Mutating an antibody against fluoroacetyl-CoA thioesterase

The starting design was an antibody Fv that sat against several strands and an adjoining loop of fluoroacetyl-CoA thioesterase from Bacteroidota. Its heavy chain (HC) met a cluster of charged side chains, while its light chain (LC) covered an aromatic patch. All structures and outcomes here were computed, with a prediction model's rating of the interface standing in for an assay.

The target sequence: MKKQLTTGIRGELSIIVTEKDTAARYGSGLIEVFATPAMIGLMEATAQQSVMSHLPPGSITLGTEVNIKHLKATPIGKKVICYSELKVVDGRRLEFSVQAFDEEGEIGCGTHTRFIVDKEKFINKLNTGK

The starting design: VH: QVQLQESGPGLVKPSETLSLTCTVSGFSISEDKWHWVRQAPGKGLEWLGVIDESGNAKYNTPFTSRLTISVDTSKNQFSLKLSSVTAADTAVYYCARQEVLTLSHWGQGTLVTVSS VL: EIVLTQSPDFQSVTPKEKVTITCRASQSVKSYLHWYQQKPDQSPKLLIKHASYPASGIPSRFSGSGSGTDFTLTINSLEAEDAATYYCQQSKSYPWTFGQGTKLEIK

Structure prediction before any mutation:
């Protein structure tokens, strides 16, 4: 049942933009459109979920870098679909391309970096300050 | 489970109007964009047009004077009317749902023959 | 209007071979290029979205690549059920257009 962690693994998630996803709600802007931080959250979720079943038991990934452009505003009520692709596997470092679209076209794109960690060991380090 | 089903007469006389309806189930027609595509026997796919959530339509260039696409939200249907038909309009007609710039769901198609 | 030209028009292939179909756009469509499979007497079926993302339920032997004007559909290790006509389609601008199709037959 274990799947190999290899480049080319793809992710896909979609949402409908709601008031809670807006720049006005996030405080990152003044208008009721899909917020850049909300798009980033969708991109991270897409990438994270795409590799979850390919990790060793007990492992997770943590986001460490996001480098994206937000190209176009999307109103409340519109569907957004996000894609990811695993581009680099370098030890525990994973690099993804991420891309998001609405019904009018591409709204954002860029890269996202995540690191594989053992969940229990990471939490223990946080608790002990090591 | 979105399903699309084309319906209408299978035979239409030249110079008359071809009229088809697409019935949508499992999804509200008012939330998406809906397309008509046709395929003449032995030929490729030809995009005819689209109707958006607000009832505004766009048509492929050769059809702008003959084609009307409309929506009836109360019946969850959208329709095609193509006037002044000739034998060149004989084709299988498909309705399709747009999902993020793709045609994700298609009806099974209905053959319309234009013949005296 | 954006013209899509597929190559080849027709190909007769044996099972387990790798098949490559190309689509060239008359102007850039960025990644708004999609692939459809149509088996005899059936409706088209969405195969690849936005140049490279398989639609739900599509076998892993199907992959897409390209951007701008040059796109490729690849079938690794062809199976008998893949006998069909394949169409590329652009949604970059209206009118939406299809390529002329590529028919694959199994020997």
């Amino acid at each position: 049942m274990k799947k190999q962690l290899t480049t080319g693994i793809r992710g896909e998630l979609s949402i409908i933009v709601t008031e809670k996803d807006t720049a006005a709600r996030y405080g990152s802007g003044l208008i009721e459109v899909f917020a850049t931080p909300a798009m980033i959250g969708l991109m991270e979720a897409t990438a994270q979920q795409s590799v979850m079943s390919h990790l060793p038991p007990g492992s997770i990934t943590l986001g460490t870098e996001v480098n994206i452009k937000h190209l176009k505003a999307t109103p409340i009520g519109k569907k957004v679909i996000c894609y990811s692709e695993l581009k680099v596997v370098d030890g525990r470092r994973l690099e993804f391309s991420v891309q998001a679209f609405d019904e009018e076209g591409e709204i954002g794109c860029g890269t996202h970096t995540r690191f594989i960690v053992d969940k229990e060991k990471f939490i223990n380090k946080l608790n002990t300050g090591k | 489970q979105v399903q699309l089903q084309e319906s209408g007469p299978g035979l239409v006389k030249p110079s008359e109007t071809l009229s088809l309806t697409c019935t949508v189930s499992g999804f509200s027609i008012s939330e998406d964009k809906w397309h008509w595509v046709r395929q003449a026997p032995g030929k490729g796919l030809e995009w005819l047009g689209v109707i958006d959530e607000s009832g505004n339509a766009k048509y492929n260039t050769p059809f702008t004077s003959r084609l009307t696409i409309s929506v009836d939200t109360s019946k969850n249907q959208f329709s095609l009317k193509l006037s002044s038909v000739t034998a060149a309009d004989t084709a299988v007609y498909y309705c399709a749902r747009q999902e993020v710039l793709t045609l994700s769901h298609w009806g099974q198609g209905t053959l319309v023959t234009v013949s005296s | 209007e954006i013209v899509l030209t597929q190559s080849p028009d027709f190909q007769s292939v044996t099972p387990k071979e790798k098949v490559t179909i190309t689509c060239r756009a008359s102007q850039s469509v960025k990644s708004y290029l999609h692939w459809y499979q149509q088996k005899p007497d059936q409706s088209p079926k969405l195969l690849i979205k936005h140049a490279s993302y398989p639609a739900s339920g599509i076998p892993s032997r199907f992959s897409g690549s390209g951007s701008g004007t040059d796109f490729t559909l690849t079938i690794n290790s062809l199976e008998a059920e893949d006998a069909a006509t394949y169409y590329c389609q652009q949604s970059k601008s209206y009118p939406w257009t299809f390529g002329q199709g590529t028919k694959l037959e199994i020997k």

Numbering runs sequentially along each chain. Antibody residues carry HC or LC, and all others belong to the target.

HC Val100 lay against Lys79, Ile81, Phe101 and Asp102. Around it, salt bridges joined HC Glu99 to Lys79, HC Glu53 to Lys78 and HC Lys33 to Glu104. LC Tyr32, LC His50 and LC Tyr53 together covered Phe101 and Tyr83, and LC Lys49 paired with Glu12. Each new design was made from the best so far, the incumbent, and compared with it.

The first design changed HC Glu99 to Asp, shortening the CDR-H3 partner of Lys79. Predicted affinity rose, and this became the incumbent. The aspartate kept the salt bridge, although it sat near the like-charged Glu103, and HC Arg97 was no longer close to Lys79. The shorter acid may have held that lysine in a more favorable electrostatic setting.

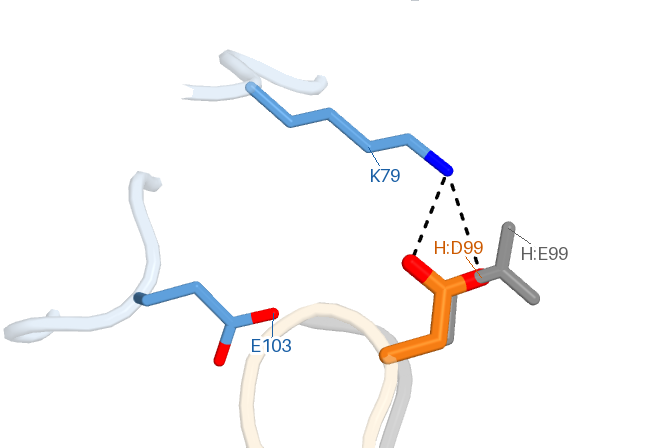
HC Glu99 to Asp beside Lys79 and Glu103, with the old side chain gray, the new one orange and target residues blue. Only one of the repeated predictions is pictured each time, with dashes for its possible hydrogen bonds; the discussion ignores those that don't recur across predictions.

Next came LC Ser31 to Asn and LC Ser52 to Ala. The former serine only grazed Gln99 and Phe101, and the latter had a backbone hydrogen bond to Arg10. The pair scored above the incumbent and was carried forward. LC Asn31 hydrogen-bonded to Gln99, LC Ala52 rested against Arg10, and LC His50 gained a hydrogen bond to Tyr83. The amide's longer reach plausibly helped, but neither mutation was tested alone.

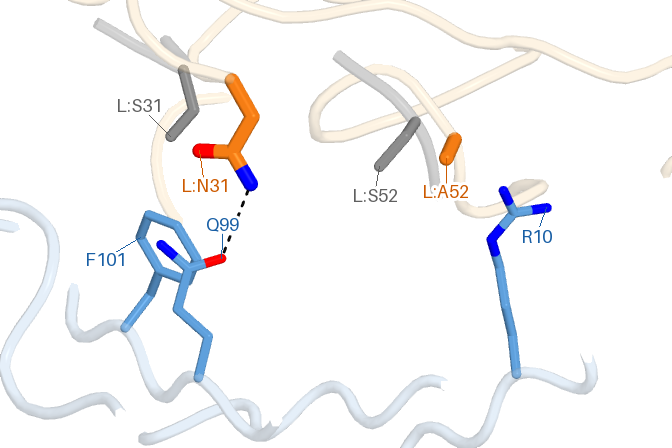
LC Ser31 to Asn and LC Ser52 to Ala, with Arg10, Gln99 and Phe101.

The third design returned HC Asp99 to Glu, opposite Lys79, and changed HC Val100 to Ile, against Lys79, Ile81 and Phe101. It scored level with the incumbent, which stayed. The salt bridge survived and isoleucine also touched Asp102 and Glu103, while HC Leu101 lost a backbone hydrogen bond to Glu103. Extra packing may have offset the return to the longer acid.

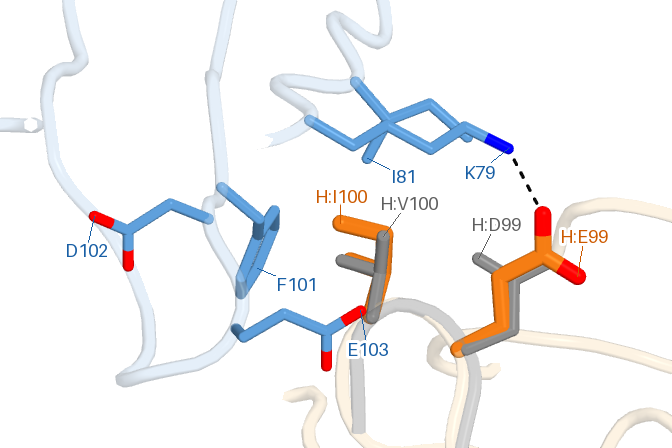
HC Val100 to Ile and HC Asp99 to Glu, among Lys79, Ile81, Phe101, Asp102 and Glu103.

HC Glu31 to Ala trimmed a CDR-H1 side chain that just brushed Lys78. Predicted affinity was essentially unchanged, and the mutation was not kept. Alanine made similarly marginal contact, suggesting that this acid had been too peripheral to benefit from the lysine.

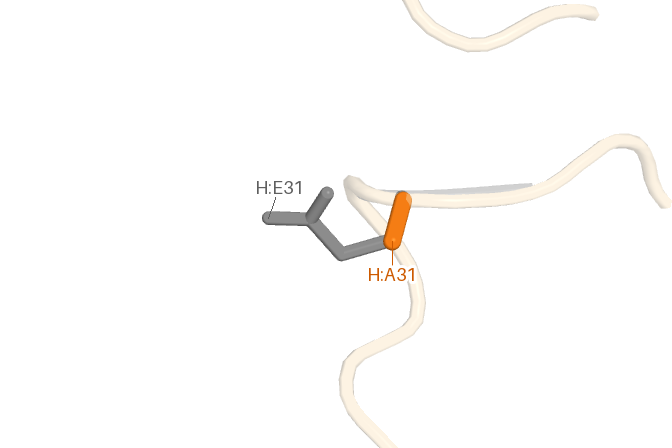
HC Glu31 to Ala, with no target residue near enough to draw.

Then LC Asn31 and LC Tyr53 both became Leu. The asparagine had bonded to Gln99, while the tyrosine lay against Arg10 and Tyr83 and hydrogen-bonded to the Ser84 backbone. This design scored far below the incumbent. It could not be placed reliably on the target, so there were no new contacts to interpret. Leucine's side chain cannot form hydrogen bonds, which could have mattered at either site.

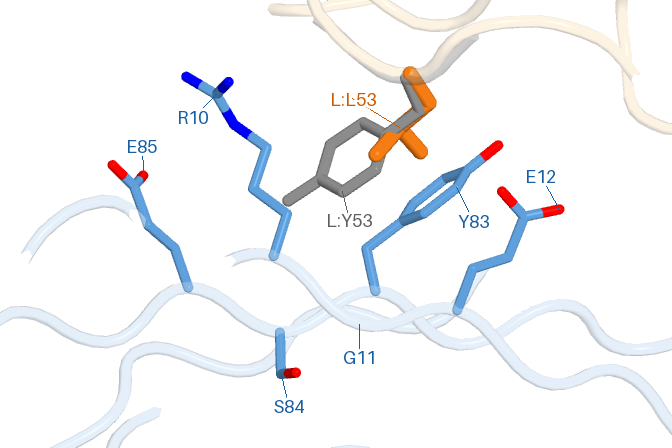
LC Tyr53 to Leu, laid onto the earlier design's pose near Arg10, Tyr83 and Ser84.

Another design combined LC Ala52 to Ser with LC Tyr53 to Arg, altering neighbors in CDR-H3's partner loop on the light chain, CDR-L2. Both had touched Arg10, and the tyrosine also met Tyr83 and Ser84. Predicted affinity fell sharply. The serine regained its backbone bond and the arginine still reached Tyr83 and Ser84, but a positive charge now sat beside Arg10, and LC Asn31 lost its bond to Gln99. Repulsion was a plausible cause, though this pair could not establish it.

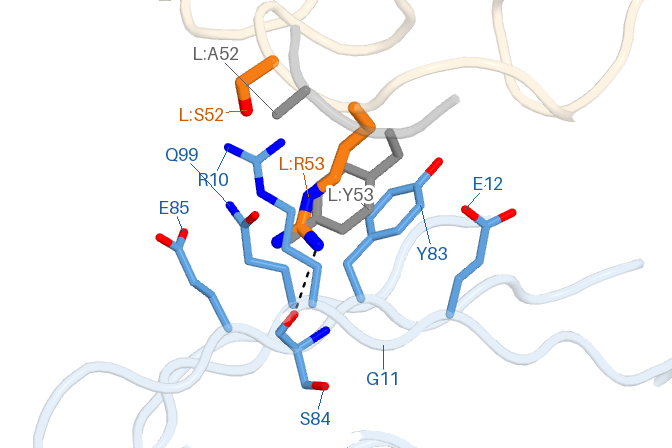
LC Tyr53 to Arg and LC Ala52 to Ser, near Arg10, Tyr83, Ser84 and Gln99.

The seventh design changed LC Lys30 to Arg and LC His50 to Val. The lysine had no consistent partner, whereas the histidine touched Tyr83 and Phe101 and hydrogen-bonded to the former. Predicted affinity rose, and both mutations entered the incumbent. LC Arg30 formed a salt bridge with Glu106, and LC Val50 lay against both rings without the hydrogen bond. Either the new charge pair or a more hydrophobic cover for the rings could have explained the gain.

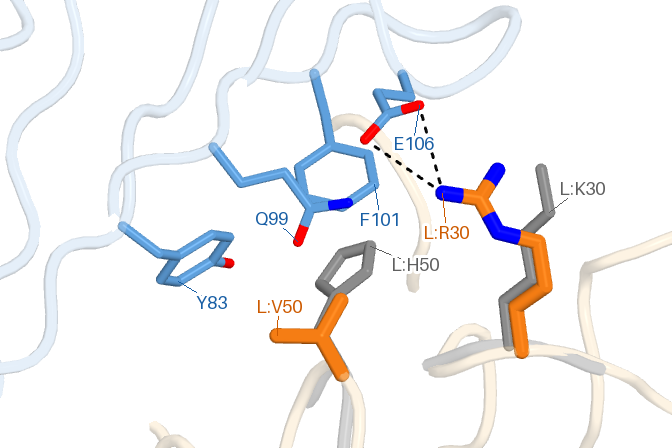
LC His50 to Val and LC Lys30 to Arg, with Tyr83, Gln99, Phe101 and Glu106.

LC Tyr32 to Val replaced a ring that contacted Phe101 and Gly105 and hydrogen-bonded to the Glu106 backbone. The result was roughly a tie, so tyrosine stayed. Valine retained only the Phe101 contact, while HC Leu101 picked up Gly105. Covering Phe101 may have been this position's main job, with the heavy chain making up some of the rest.

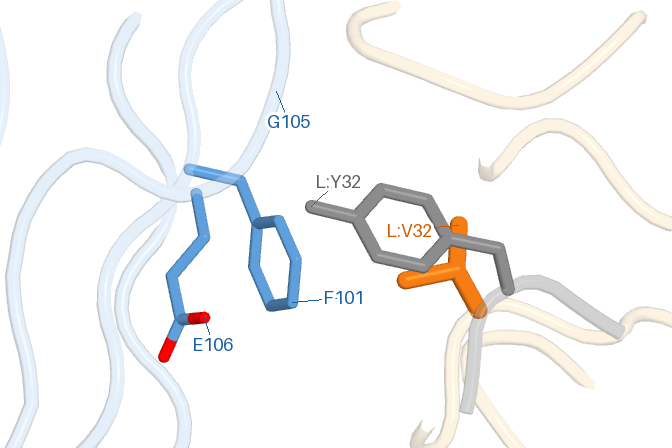
LC Tyr32 to Val beside Phe101, Gly105 and Glu106.

LC Tyr53 to Arg then appeared alone, again replacing the ring that met Arg10, Tyr83 and Ser84. It scored far below the incumbent. Arginine preserved those contacts and even added a hydrogen bond to the Gly11 backbone, but its charge lay close to Arg10, and LC Val50 lost touch with Phe101. This mutation was thus enough for a large loss, probably because repulsion and disturbed packing outweighed the added bond.

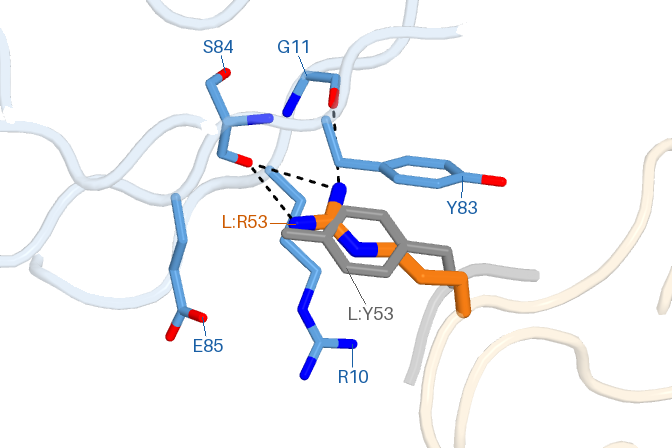
LC Tyr53 to Arg among Arg10, Gly11, Tyr83, Ser84 and Glu85.

The next design changed that same LC Tyr53 to Trp, along with HC Glu53 to Leu at the salt bridge to Lys78. Predicted affinity fell, and the incumbent stood. Leucine scarcely reached Lys78. Tryptophan lay against Arg10, Tyr83 and Glu85, bonding to the backbone of Gly11 in place of Ser84. The cost could have come from the missing salt bridge, the bulkier ring or both.

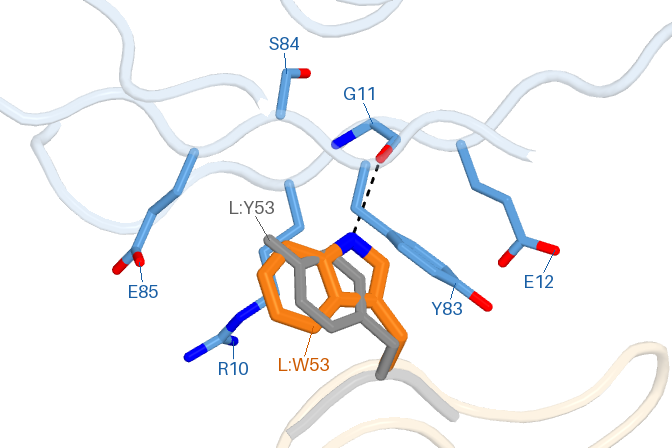
LC Tyr53 to Trp near Arg10, Gly11, Tyr83, Ser84 and Glu85.

LC Lys49 to Asp reversed the charge of the framework residue paired with Glu12. A steep fall in predicted affinity followed, and the model settled on no trustworthy arrangement of the complex. Most likely, an attraction to Glu12 had become a repulsion, a reminder that framework residues can be part of an interface.

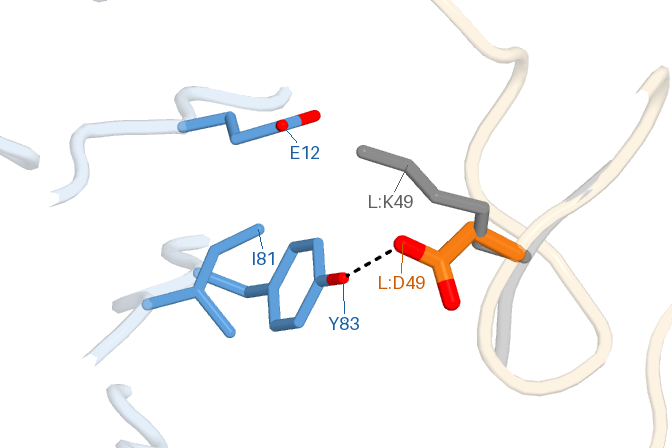
LC Lys49 to Asp with Glu12, Ile81 and Tyr83.

The twelfth design took LC Arg30, the partner of Glu106, back to Lys. It scored about the same as the incumbent, and arginine was retained. Lysine found no lasting contact, so the salt bridge seemed to be worth little, as is common for charge pairs exposed to water. That pointed to LC His50 to Val as the main source of the earlier joint gain.

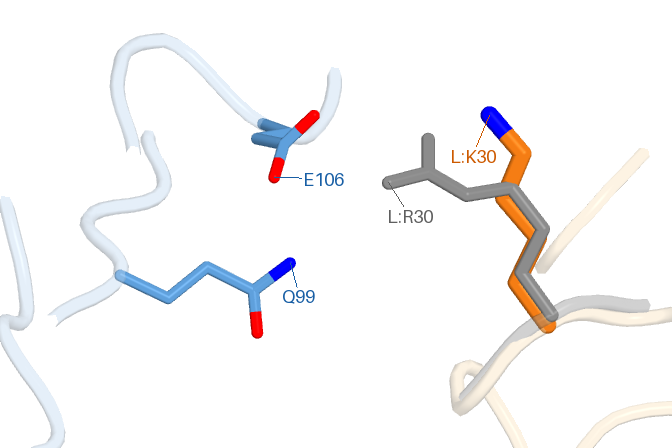
LC Arg30 to Lys near Gln99 and Glu106.

HC Val100 to Asn came together with LC Asn31 to Gln. The valine had nestled against Lys79, Ile81, Phe101 and Asp102, and the asparagine had bonded to Gln99. Predicted affinity fell a long way, with no dependable structure to inspect. A polar amide may have suited the hydrophobic patch poorly, or the longer glutamine may have fitted badly against Gln99; the effects could not be separated.

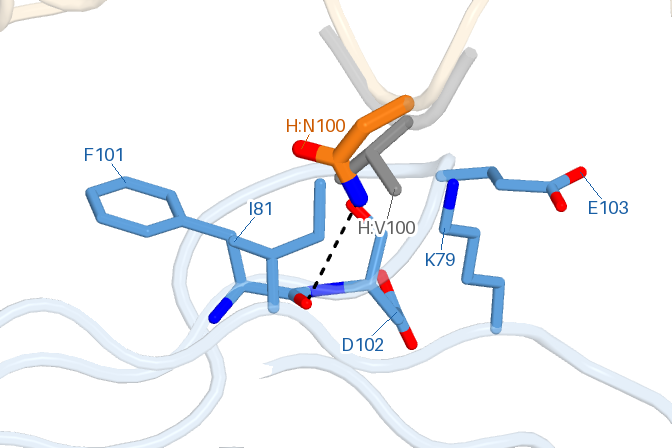
HC Val100 to Asn among Lys79, Ile81, Phe101, Asp102 and Glu103.

Another pair, HC Asp99 to Leu and LC Asn31 to Asp, changed the partners of Lys79 and Gln99. This design landed far below the incumbent. Leucine leaned on Lys79 without balancing its charge, and LC Asp31 hardly met Gln99. Nearby charges rearranged, with HC Asp32 taking up Lys79 and HC Lys33 switching its salt bridge from Glu104 to Glu103. Losing either original polar interaction might have contributed.

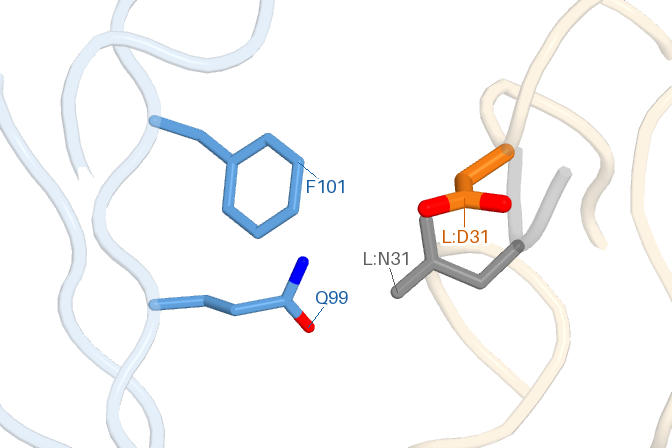
LC Asn31 to Asp beside Gln99 and Phe101.

HC Asp99 to Trp changed the partner of Lys79 on its own. Predicted affinity fell heavily. The ring rested against the lysine, which again paired with HC Asp32 but also lay near the positive HC Arg97. Apparently neither packing nor a substitute salt bridge could replace an acid at this position.

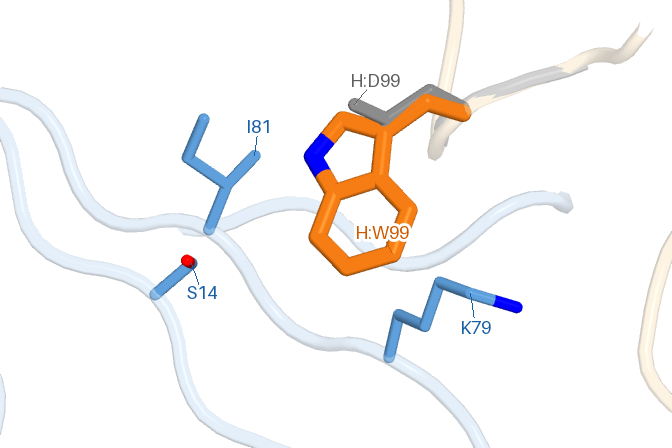
HC Asp99 to Trp with Ser14, Lys79 and Ile81.

The best design overall was therefore the seventh, carrying HC Glu99 to Asp, LC Lys30 to Arg, LC Ser31 to Asn, LC His50 to Val and LC Ser52 to Ala. It scored far above the start, and its interface was predicted with confidence.

Its sequence: VH: QVQLQESGPGLVKPSETLSLTCTVSGFSISEDKWHWVRQAPGKGLEWLGVIDESGNAKYNTPFTSRLTISVDTSKNQFSLKLSSVTAADTAVYYCARQDVLTLSHWGQGTLVTVSS VL: EIVLTQSPDFQSVTPKEKVTITCRASQSVRNYLHWYQQKPDQSPKLLIKVAAYPASGIPSRFSGSGSGTDFTLTINSLEAEDAATYYCQQSKSYPWTFGQGTKLEIK

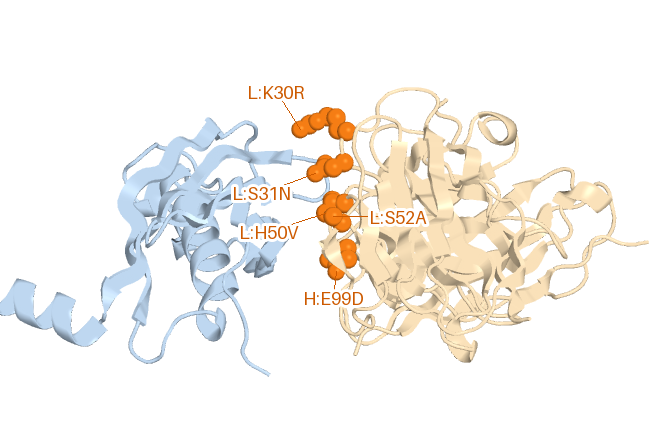
The whole final complex, with the target pale blue, the antibody pale orange and side chains that differ from the start as orange spheres.

Against this target, the predictions favored hydrophobic cover for Ile81, Tyr83 and Phe101, bordered by well-matched charges. They favored an acid at HC 99 facing Lys79, preferably aspartate, along with lysine at LC 49 facing Glu12, valine at LC 50 on the aromatic rings, and tyrosine at LC 53 against Arg10 and Tyr83. Paired mutations gave less direct support for valine or isoleucine at HC 100, asparagine at LC 31 and an acid at HC 53. HC 31, LC 30 and LC 32 tolerated the substitutions tried. The changes to avoid were a positive charge beside Arg10, a negative one facing Glu12, and a hydrophobic replacement for the acid paired with Lys79.